# Reshaping an antibody interface against a WYL domain protein

The target was a WYL domain-containing protein from Pseudomonadota, possibly just one domain of it.

Target sequence: MWSDEQKFEVVIKVTNVVAEYFQRRDLIVGQVIEKELIDGGLIISSKVSHKNEILPVVQYWLPHLRIISPENLQQELEAKMKKYLGI

The binder was an antibody Fv, with its heavy chain (HC) and light chain (LC) each numbered sequentially.

Starting design: VH: EVQLLESGGGLVQPGGSLRLSCAASGFTINDYTMAWVRQAPGKGLEWVSRIYAGTDYTHYADSVKGRFTISRDNSKNTLYLQMNSLRAEDTAVYYCAGSKRRYDGEFGWVNPRYFDHWGQGTLVTVSS VL: DIQMTQSPSSLSASVGDRVTITCRASQSIRDRLAWYQQKPGKAPKLLIYKASTLHTGVPSRFSGSGSGTEFSLTISGLQPDDFATYYCQQYRYLPFTFGQGTKVEIK

Computed backbone of the complex, before any changes:
Amino acid sequence: MWSDEQKFEVVIKVTNVVAEYFQRRDLIVGQVIEKELIDGGLIISSKVSHKNEILPVVQYWLPHLRIISPENLQQELEAKMKKYLGI
Amino acid sequence: EVQLLESGGGLVQPGGSLRLSCAASGFTINDYTMAWVRQAPGKGLEWVSRIYAGTDYTHYADSVKGRFTISRDNSKNTLYLQMNSLRAEDTAVYYCAGSKRRYDGEFGWVNPRYFDHWGQGTLVTVSS
Amino acid sequence: DIQMTQSPSSLSASVGDRVTITCRASQSIRDRLAWYQQKPGKAPKLLIYKASTLHTGVPSRFSGSGSGTEFSLTISGLQPDDFATYYCQQYRYLPFTFGQGTKVEIK
């Protein structure tokens, strides 16, 4: 039996500082560039089965990637960072 | 009427430099994402470079990165391509092309990725 | 880089014919595909974007279809004005890349 996992959409804002890397190749699974923002940033989307398909990439590129939705994933990331910093 | 007119092409030796100009009329060039696209004689189209509407954010094809610089002078309503360290494979007709930025109600102004306005081209020949 | 491969490289057809040109991407570009028409000695002209959306002022005899890796441009009722070379362009990723072109000759 092959996985037929439920997928959910993650929407991420990418700043112009790193946007070209995402324009040249997929850096997240199923990457879709939805919009090119006038300042050079991007709105990208991905459909994933589990948060661990996306959170490591967002963490690698901090502070240049921000999860727009689902908001609870961004809140989880922020909570992890606060715990690490002791705040 | 929107018009784009390229100039500055010519014959140059390998290693030489040229600056191409693209004069825009009938619209404000800063409202458009602008590009250079080239076509070698008898060949297809090759995207070279892009500059965003409203900003100096730029992209280059790997074959020209480090040698070519795209720029815009809004006071002259003109796009430029500075070409340095020219090679025989840079021989082509160079087209200036562009698309107007669009408003997205959720995300504000966005730039399109295809080209609906084109100039007539200017020939660059790189030969000994 | 995403390679775009067009077929056929050339074709001949009569006025009134239905012709179809195909474009294949080396990996999925979803619907981020545009079609251009270029007549000899002239600049390209945008026909279609987002795989199937007709650009303003383009005659309705032009239509586009496809997604992912396979796309087609169809001209229904070929006219003498349609003698040209046609190019597809992917715009999912930088660098933007074009197909090699398909020359349409009218018999």

Residues without an HC or LC label belong to the target. At the start, CDR-H3 lay along the stretch from Lys35 to Ile38, making backbone hydrogen bonds to Glu36 and Ile38. HC Arg50 and HC Arg113 formed salt bridges with Glu36, while CDR-L3 met Gln23 through Asp26.

All structures and outcomes here were computed, not measured. Each step was built on, and compared with, the best design so far, called the reference.

## Step 1: HC 52 and 55

Leucine in place of HC Tyr52, with asparagine in place of HC Thr55, left computed binding about level. Leucine lacked the hydroxyl for tyrosine's hydrogen bonds to Gln23 and Glu36. Asparagine reached the Ile38 backbone, which threonine had only grazed, perhaps offsetting that loss. Neither swap was kept.

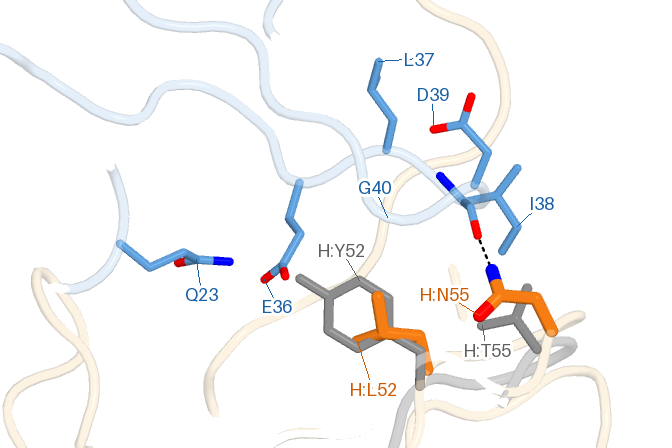
Leucine at HC 52 and asparagine at HC 55 near Gln23, Glu36 and Ile38, with old side chains gray, new ones orange and target residues blue. Here and below, any dashes link polar atoms that lie close in one sampled model; the discussion ignores those that don't recur across predictions.

## Step 2: HC 101

Lysine in place of HC Arg101 had essentially no predicted effect. Both packed against Ile38, presumably through their hydrocarbon stems. The reference stayed.

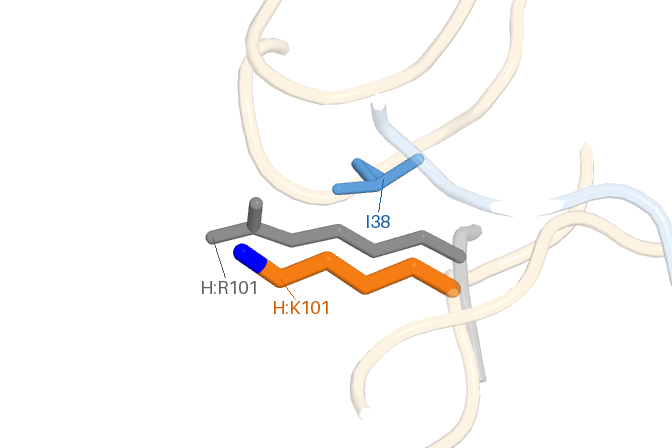
Lysine in place of HC Arg101, beside Ile38.

## Step 3: HC 52 and LC 92

With leucine in place of HC Tyr52 and aspartate in place of LC Arg92, the modelled interaction got much stronger. The contacts do not explain this: tyrosine's hydrogen bonds disappeared, as did arginine's links to Asp26 and the Gln31 backbone, and both newcomers only brushed the target. Aspartate may have eased positive charge crowding near LC Arg30 and LC Arg32, but it was never tested alone. This pair became the reference.

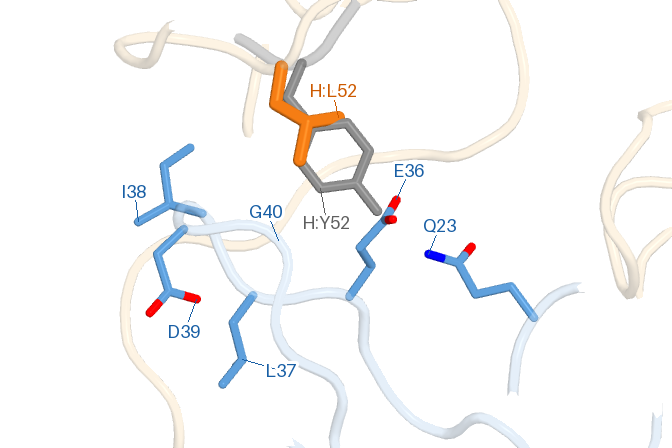
Leucine in place of HC Tyr52, with Gln23 and Glu36 through Gly40.

## Step 4: LC 93

Glycine in place of LC Tyr93 was predicted to impair binding. Tyrosine had rested against Arg25 and Asp26 and hydrogen-bonded to the latter. Glycine, with no side chain, did neither and was dropped.

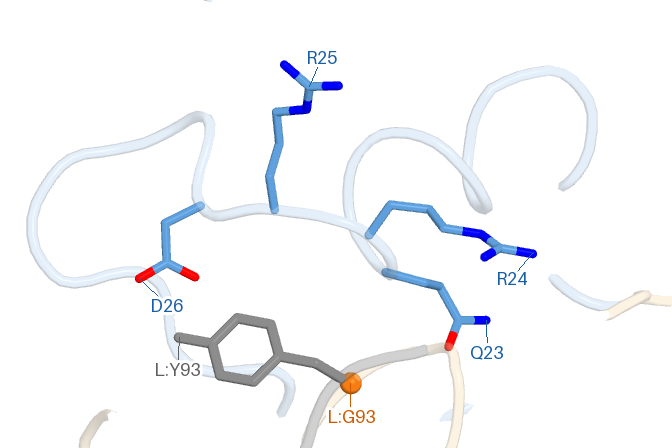
Glycine in place of LC Tyr93, with Gln23 through Asp26.

## Step 5: HC 57 and LC 94

Computed binding fell sharply with phenylalanine in place of HC Tyr57 and glycine in place of LC Leu94. Tyrosine had hydrogen-bonded to the Asn16 backbone, and leucine had packed against Gln23 and Arg24. Losing either the hydroxyl or that bulk could have mattered, but the rejected variant had no reliable pose to inspect.

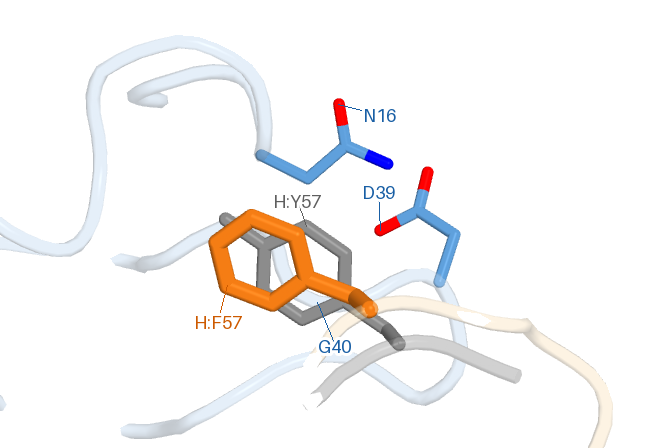
Phenylalanine in place of HC Tyr57, near Asn16, Asp39 and Gly40.

## Step 6: HC 107 and LC 94

The predicted effect of leucine in place of HC Phe107 and valine in place of LC Leu94 was strongly negative. Phenylalanine had covered Lys35 and Ile43, and both swaps shrank a packing side chain. The binder's placement became uncertain, so the loss could not be traced, and the reference stood.

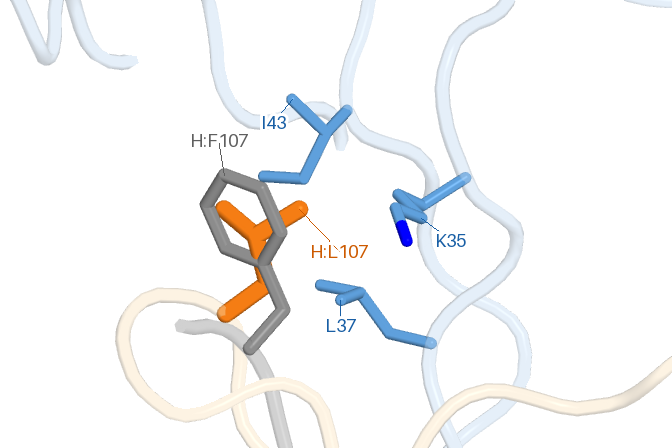
Leucine in place of HC Phe107, near Lys35, Leu37 and Ile43.

## Step 7: HC 109 and 111

Valine in place of HC Trp109, plus tyrosine in place of HC Asn111, made the modelled interaction much weaker. The originals had held Ile38 and Glu36, respectively, through backbone hydrogen bonds and packing. Moving bulk between them may have disturbed this pairing, though no trustworthy pose emerged. Both swaps were discarded.

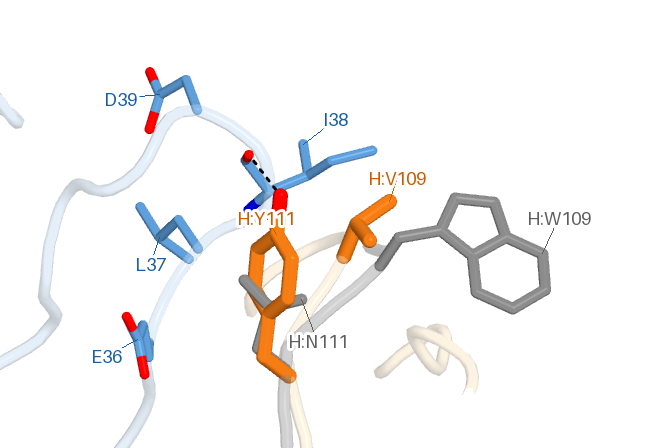
Valine at HC 109 and tyrosine at HC 111, with Glu36 through Asp39.

## Step 8: HC 101 and LC 94

Valine in place of HC Arg101 and isoleucine in place of LC Leu94 were together predicted to improve binding. Valine preserved the packing against Ile38 without a charge. Isoleucine kept the backbone hydrogen bond and packing with Gln23 but let go of Arg24. Branched hydrophobic side chains may have fitted more snugly, although neither could be credited alone. Both joined the reference.

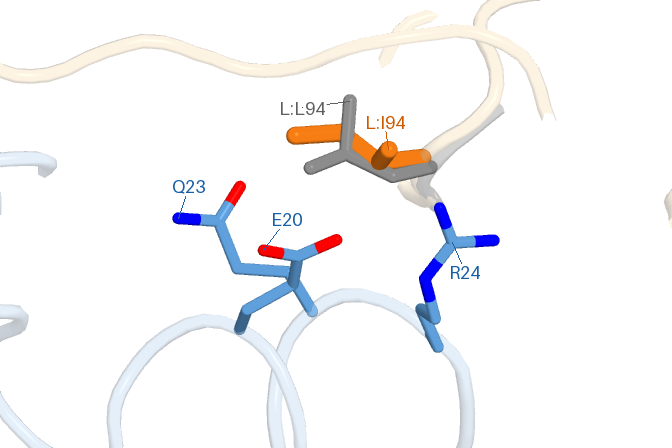
Isoleucine in place of LC Leu94, near Glu20, Gln23 and Arg24.

## Step 9: HC 52 and 110

With arginine in place of HC Leu52 and histidine in place of HC Val110, computed binding went far down. The old residues had leaned on Glu36 and Lys35, respectively. Larger polar groups might have crowded this surface, but the model could not place the binder with confidence. The reference held.

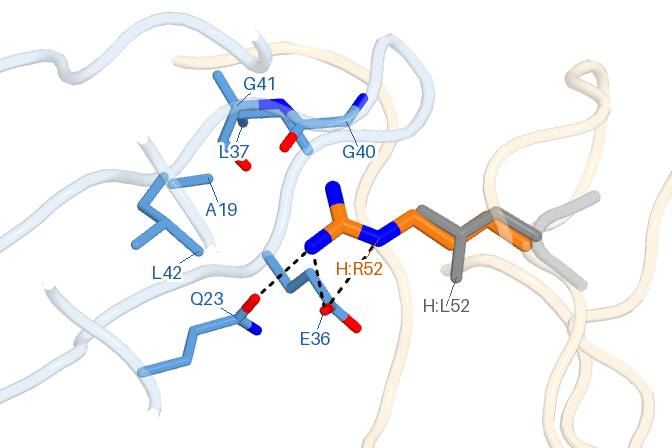
Arginine in place of HC Leu52, near Gln23, Glu36 and Gly40.

## Step 10: HC 101

Isoleucine in place of HC Val101 left the modelled interaction practically unchanged. Despite its extra carbon, it touched Ile38 only lightly, suggesting that this contact tolerated variation. Valine stayed.

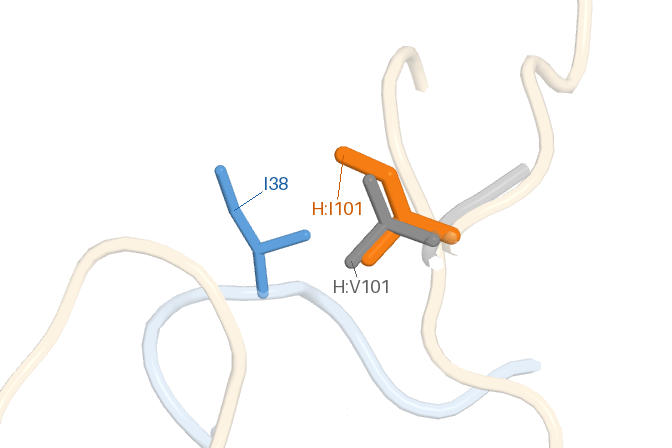
Isoleucine in place of HC Val101, beside Ile38.

## Step 11: HC 110 and 111

Methionine in place of HC Val110 and tryptophan in place of HC Asn111 were predicted to impair binding severely. Valine had packed against Lys35, and asparagine had hydrogen-bonded to the Glu36 and Leu37 backbones. No dependable pose remained. As in step 7, a ring at HC 111 may have been too bulky, but again it came with another swap. Neither was retained.

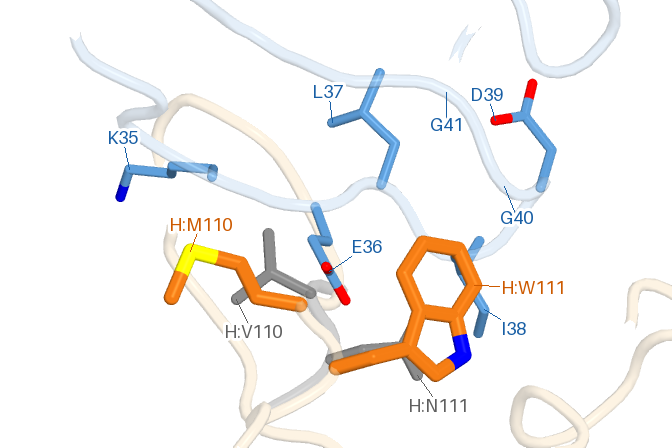
Methionine at HC 110 and tryptophan at HC 111, with Lys35 through Gly41.

## Step 12: LC 32 and 93

For histidine in place of LC Arg32 and arginine in place of LC Tyr93, the predicted effect was negative. Histidine lost the old links to Glu34 and the Ile33 backbone. The new arginine formed a salt bridge with Asp26 but gave up tyrosine's packing, while LC Arg30 switched from Asp26 to Glu34. The new charge pairs apparently fell short, and both swaps were dropped.

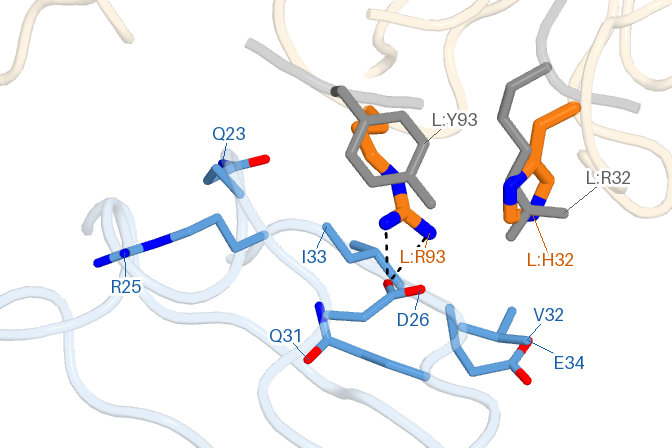
Histidine at LC 32 and arginine at LC 93, near Arg25, Asp26, Ile33 and Glu34.

## Step 13: LC 93

Leucine in place of LC Tyr93 sent computed binding down. It skimmed the surrounding residues without reproducing the packing on Arg25 and Asp26 or the hydrogen bond. Hydrophobicity alone seemed insufficient, so tyrosine remained.

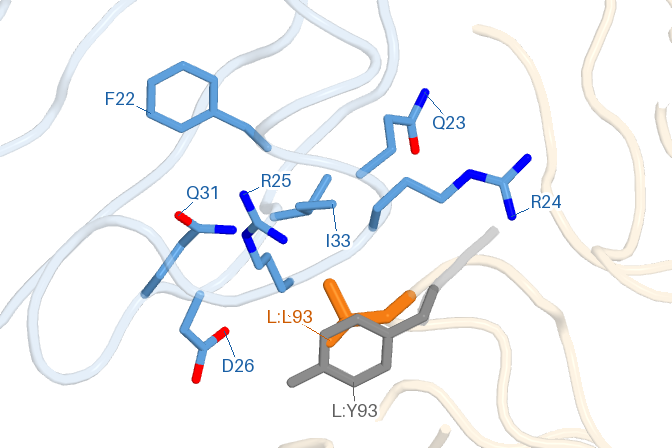
Leucine in place of LC Tyr93, with Phe22 through Asp26, Gln31 and Ile33.

## Step 14: LC 94

The modelled interaction got weaker with valine in place of LC Ile94. The backbone hydrogen bond and packing with Gln23 both survived, so the contacts offered no clear cause. The shorter side chain may have filled the space less fully. Isoleucine was kept.

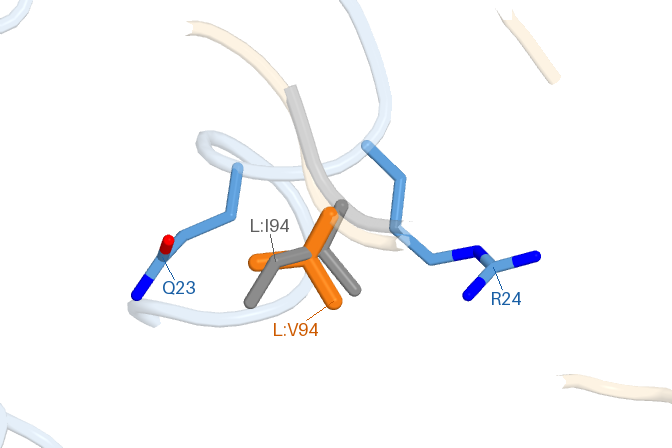
Valine in place of LC Ile94, beside Gln23 and Arg24.

## Step 15: HC 52 and LC 93

Glycine in place of HC Leu52, with asparagine in place of LC Tyr93, had a negative predicted effect. Glycine lost the contact with Glu36, and HC Tyr57 traded Asn16 for that residue. Asparagine still hydrogen-bonded to Asp26 but lacked the ring's packing. Either loss could have been responsible, and the reference was unchanged.

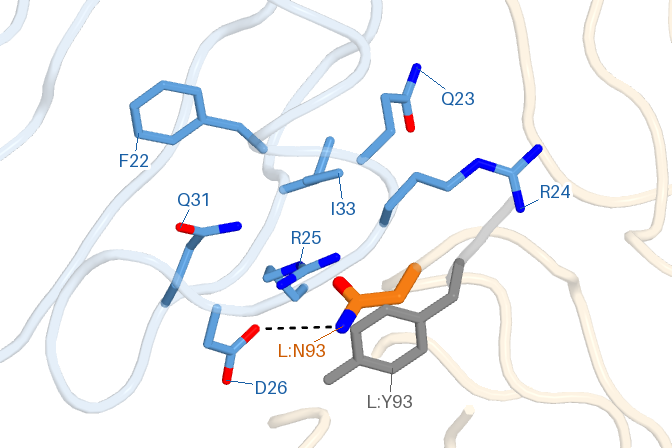
Asparagine in place of LC Tyr93, near Arg25, Asp26 and Gln31.

## Step 16: HC 104 and 113

Computed binding dropped steeply with glycine in place of HC Asp104 and leucine in place of HC Arg113. Aspartate had paired with Lys35, and arginine with Glu36 and Gln23. Removing these complementary charges was a plausible cause, though the pose was too uncertain to confirm it. The variant was set aside.

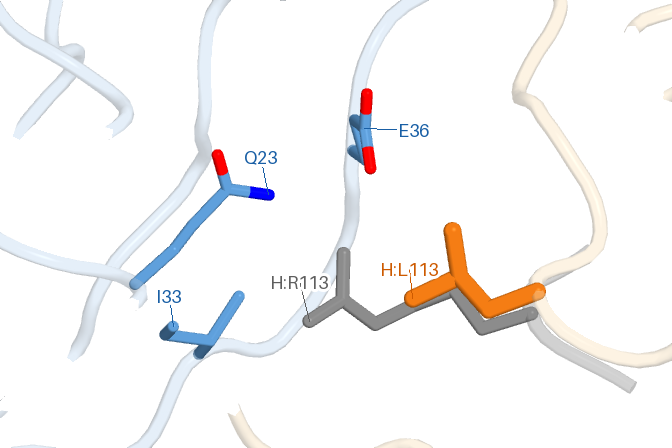
Leucine in place of HC Arg113, near Gln23, Ile33 and Glu36.

## Step 17: HC 111

Threonine in place of HC Asn111 made the modelled interaction stronger. It kept the backbone hydrogen bond and packing with Glu36 but lost the bond to Leu37. Meanwhile, HC Leu52 shifted its packing from Glu36 to Ile38, and HC Thr55 gained packing and a hydrogen bond there. The compact side chain may have let CDR-H2 settle closer. This became the reference.

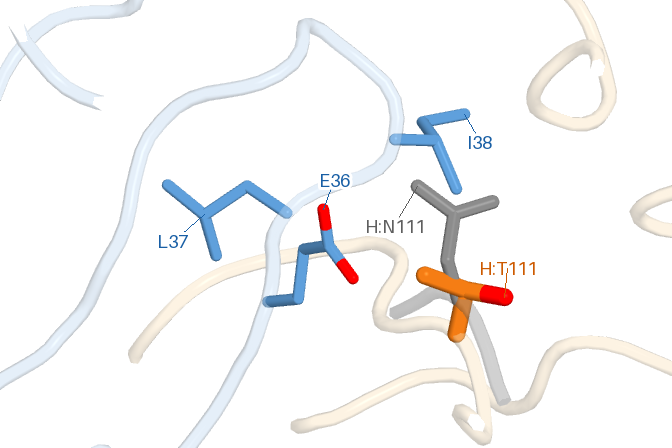
Threonine in place of HC Asn111, with Glu36, Leu37 and Ile38.

## Step 18: HC 55 and 111

Aspartate in place of HC Thr55 and glutamate in place of HC Thr111 were predicted to impair binding. Aspartate lost the hydrogen bond to Ile38 and sat near the like-charged Asp39. Glutamate kept the backbone bond to Glu36 but added another acid beside it. Repulsion was a likely contributor, and both threonines stayed.

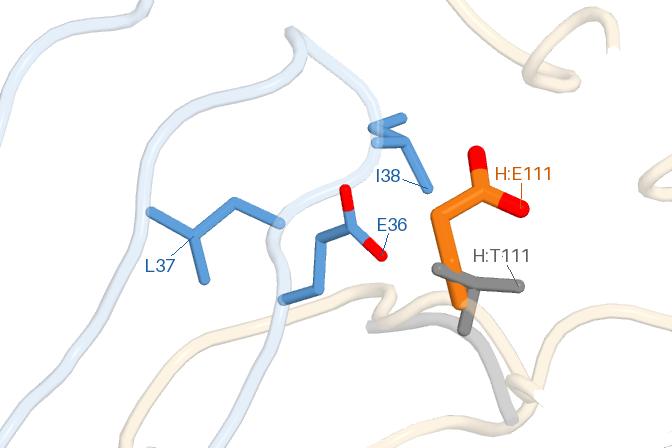
Glutamate in place of HC Thr111, with Glu36, Leu37 and Ile38.

## What this target wants from a binder

The best design came from step 17 and carried HC Leu52, HC Val101, HC Thr111, LC Asp92 and LC Ile94. Its computed binding was far better than at the start, with a confidently modelled interface.

Final design: VH: EVQLLESGGGLVQPGGSLRLSCAASGFTINDYTMAWVRQAPGKGLEWVSRILAGTDYTHYADSVKGRFTISRDNSKNTLYLQMNSLRAEDTAVYYCAGSKVRYDGEFGWVTPRYFDHWGQGTLVTVSS VL: DIQMTQSPSSLSASVGDRVTITCRASQSIRDRLAWYQQKPGKAPKLLIYKASTLHTGVPSRFSGSGSGTEFSLTISGLQPDDFATYYCQQYDYIPFTFGQGTKVEIK

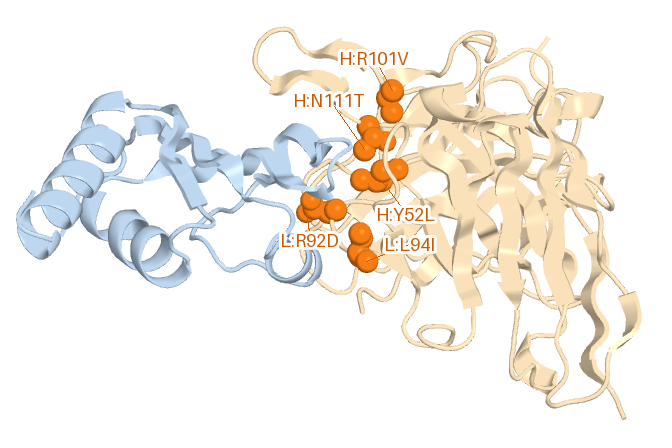
The final complex, with the target pale blue, the binder pale orange and side chains that differ from the start as orange spheres.

The predictions favored a CDR-H3 that paired backbone to backbone with Glu36 and Ile38, with compact, neutral threonine at HC 111. Around it, HC Phe107, HC Trp109 and HC Val110 supplied packing, HC Asp104 met Lys35, and HC Arg50 and HC Arg113 met Glu36. HC Thr55 and HC Tyr57 added hydrogen bonds to the target's backbone. These roles were inferred from contacts and paired swaps, while single swaps showed HC 101 to be tolerant.

On the light chain, the predictions favored tyrosine at LC 93, which combined ring packing with a hydrogen bond to Asp26, and isoleucine over valine at LC 94, against Gln23. LC Asp92 with HC Leu52 gave the largest predicted gain despite removing polar contacts.

They argued against trimming LC 93 or LC 94 and, less directly, against large rings at HC 111, removing the charges facing Lys35 and Glu36, or adding acids beside Glu36 and Asp39.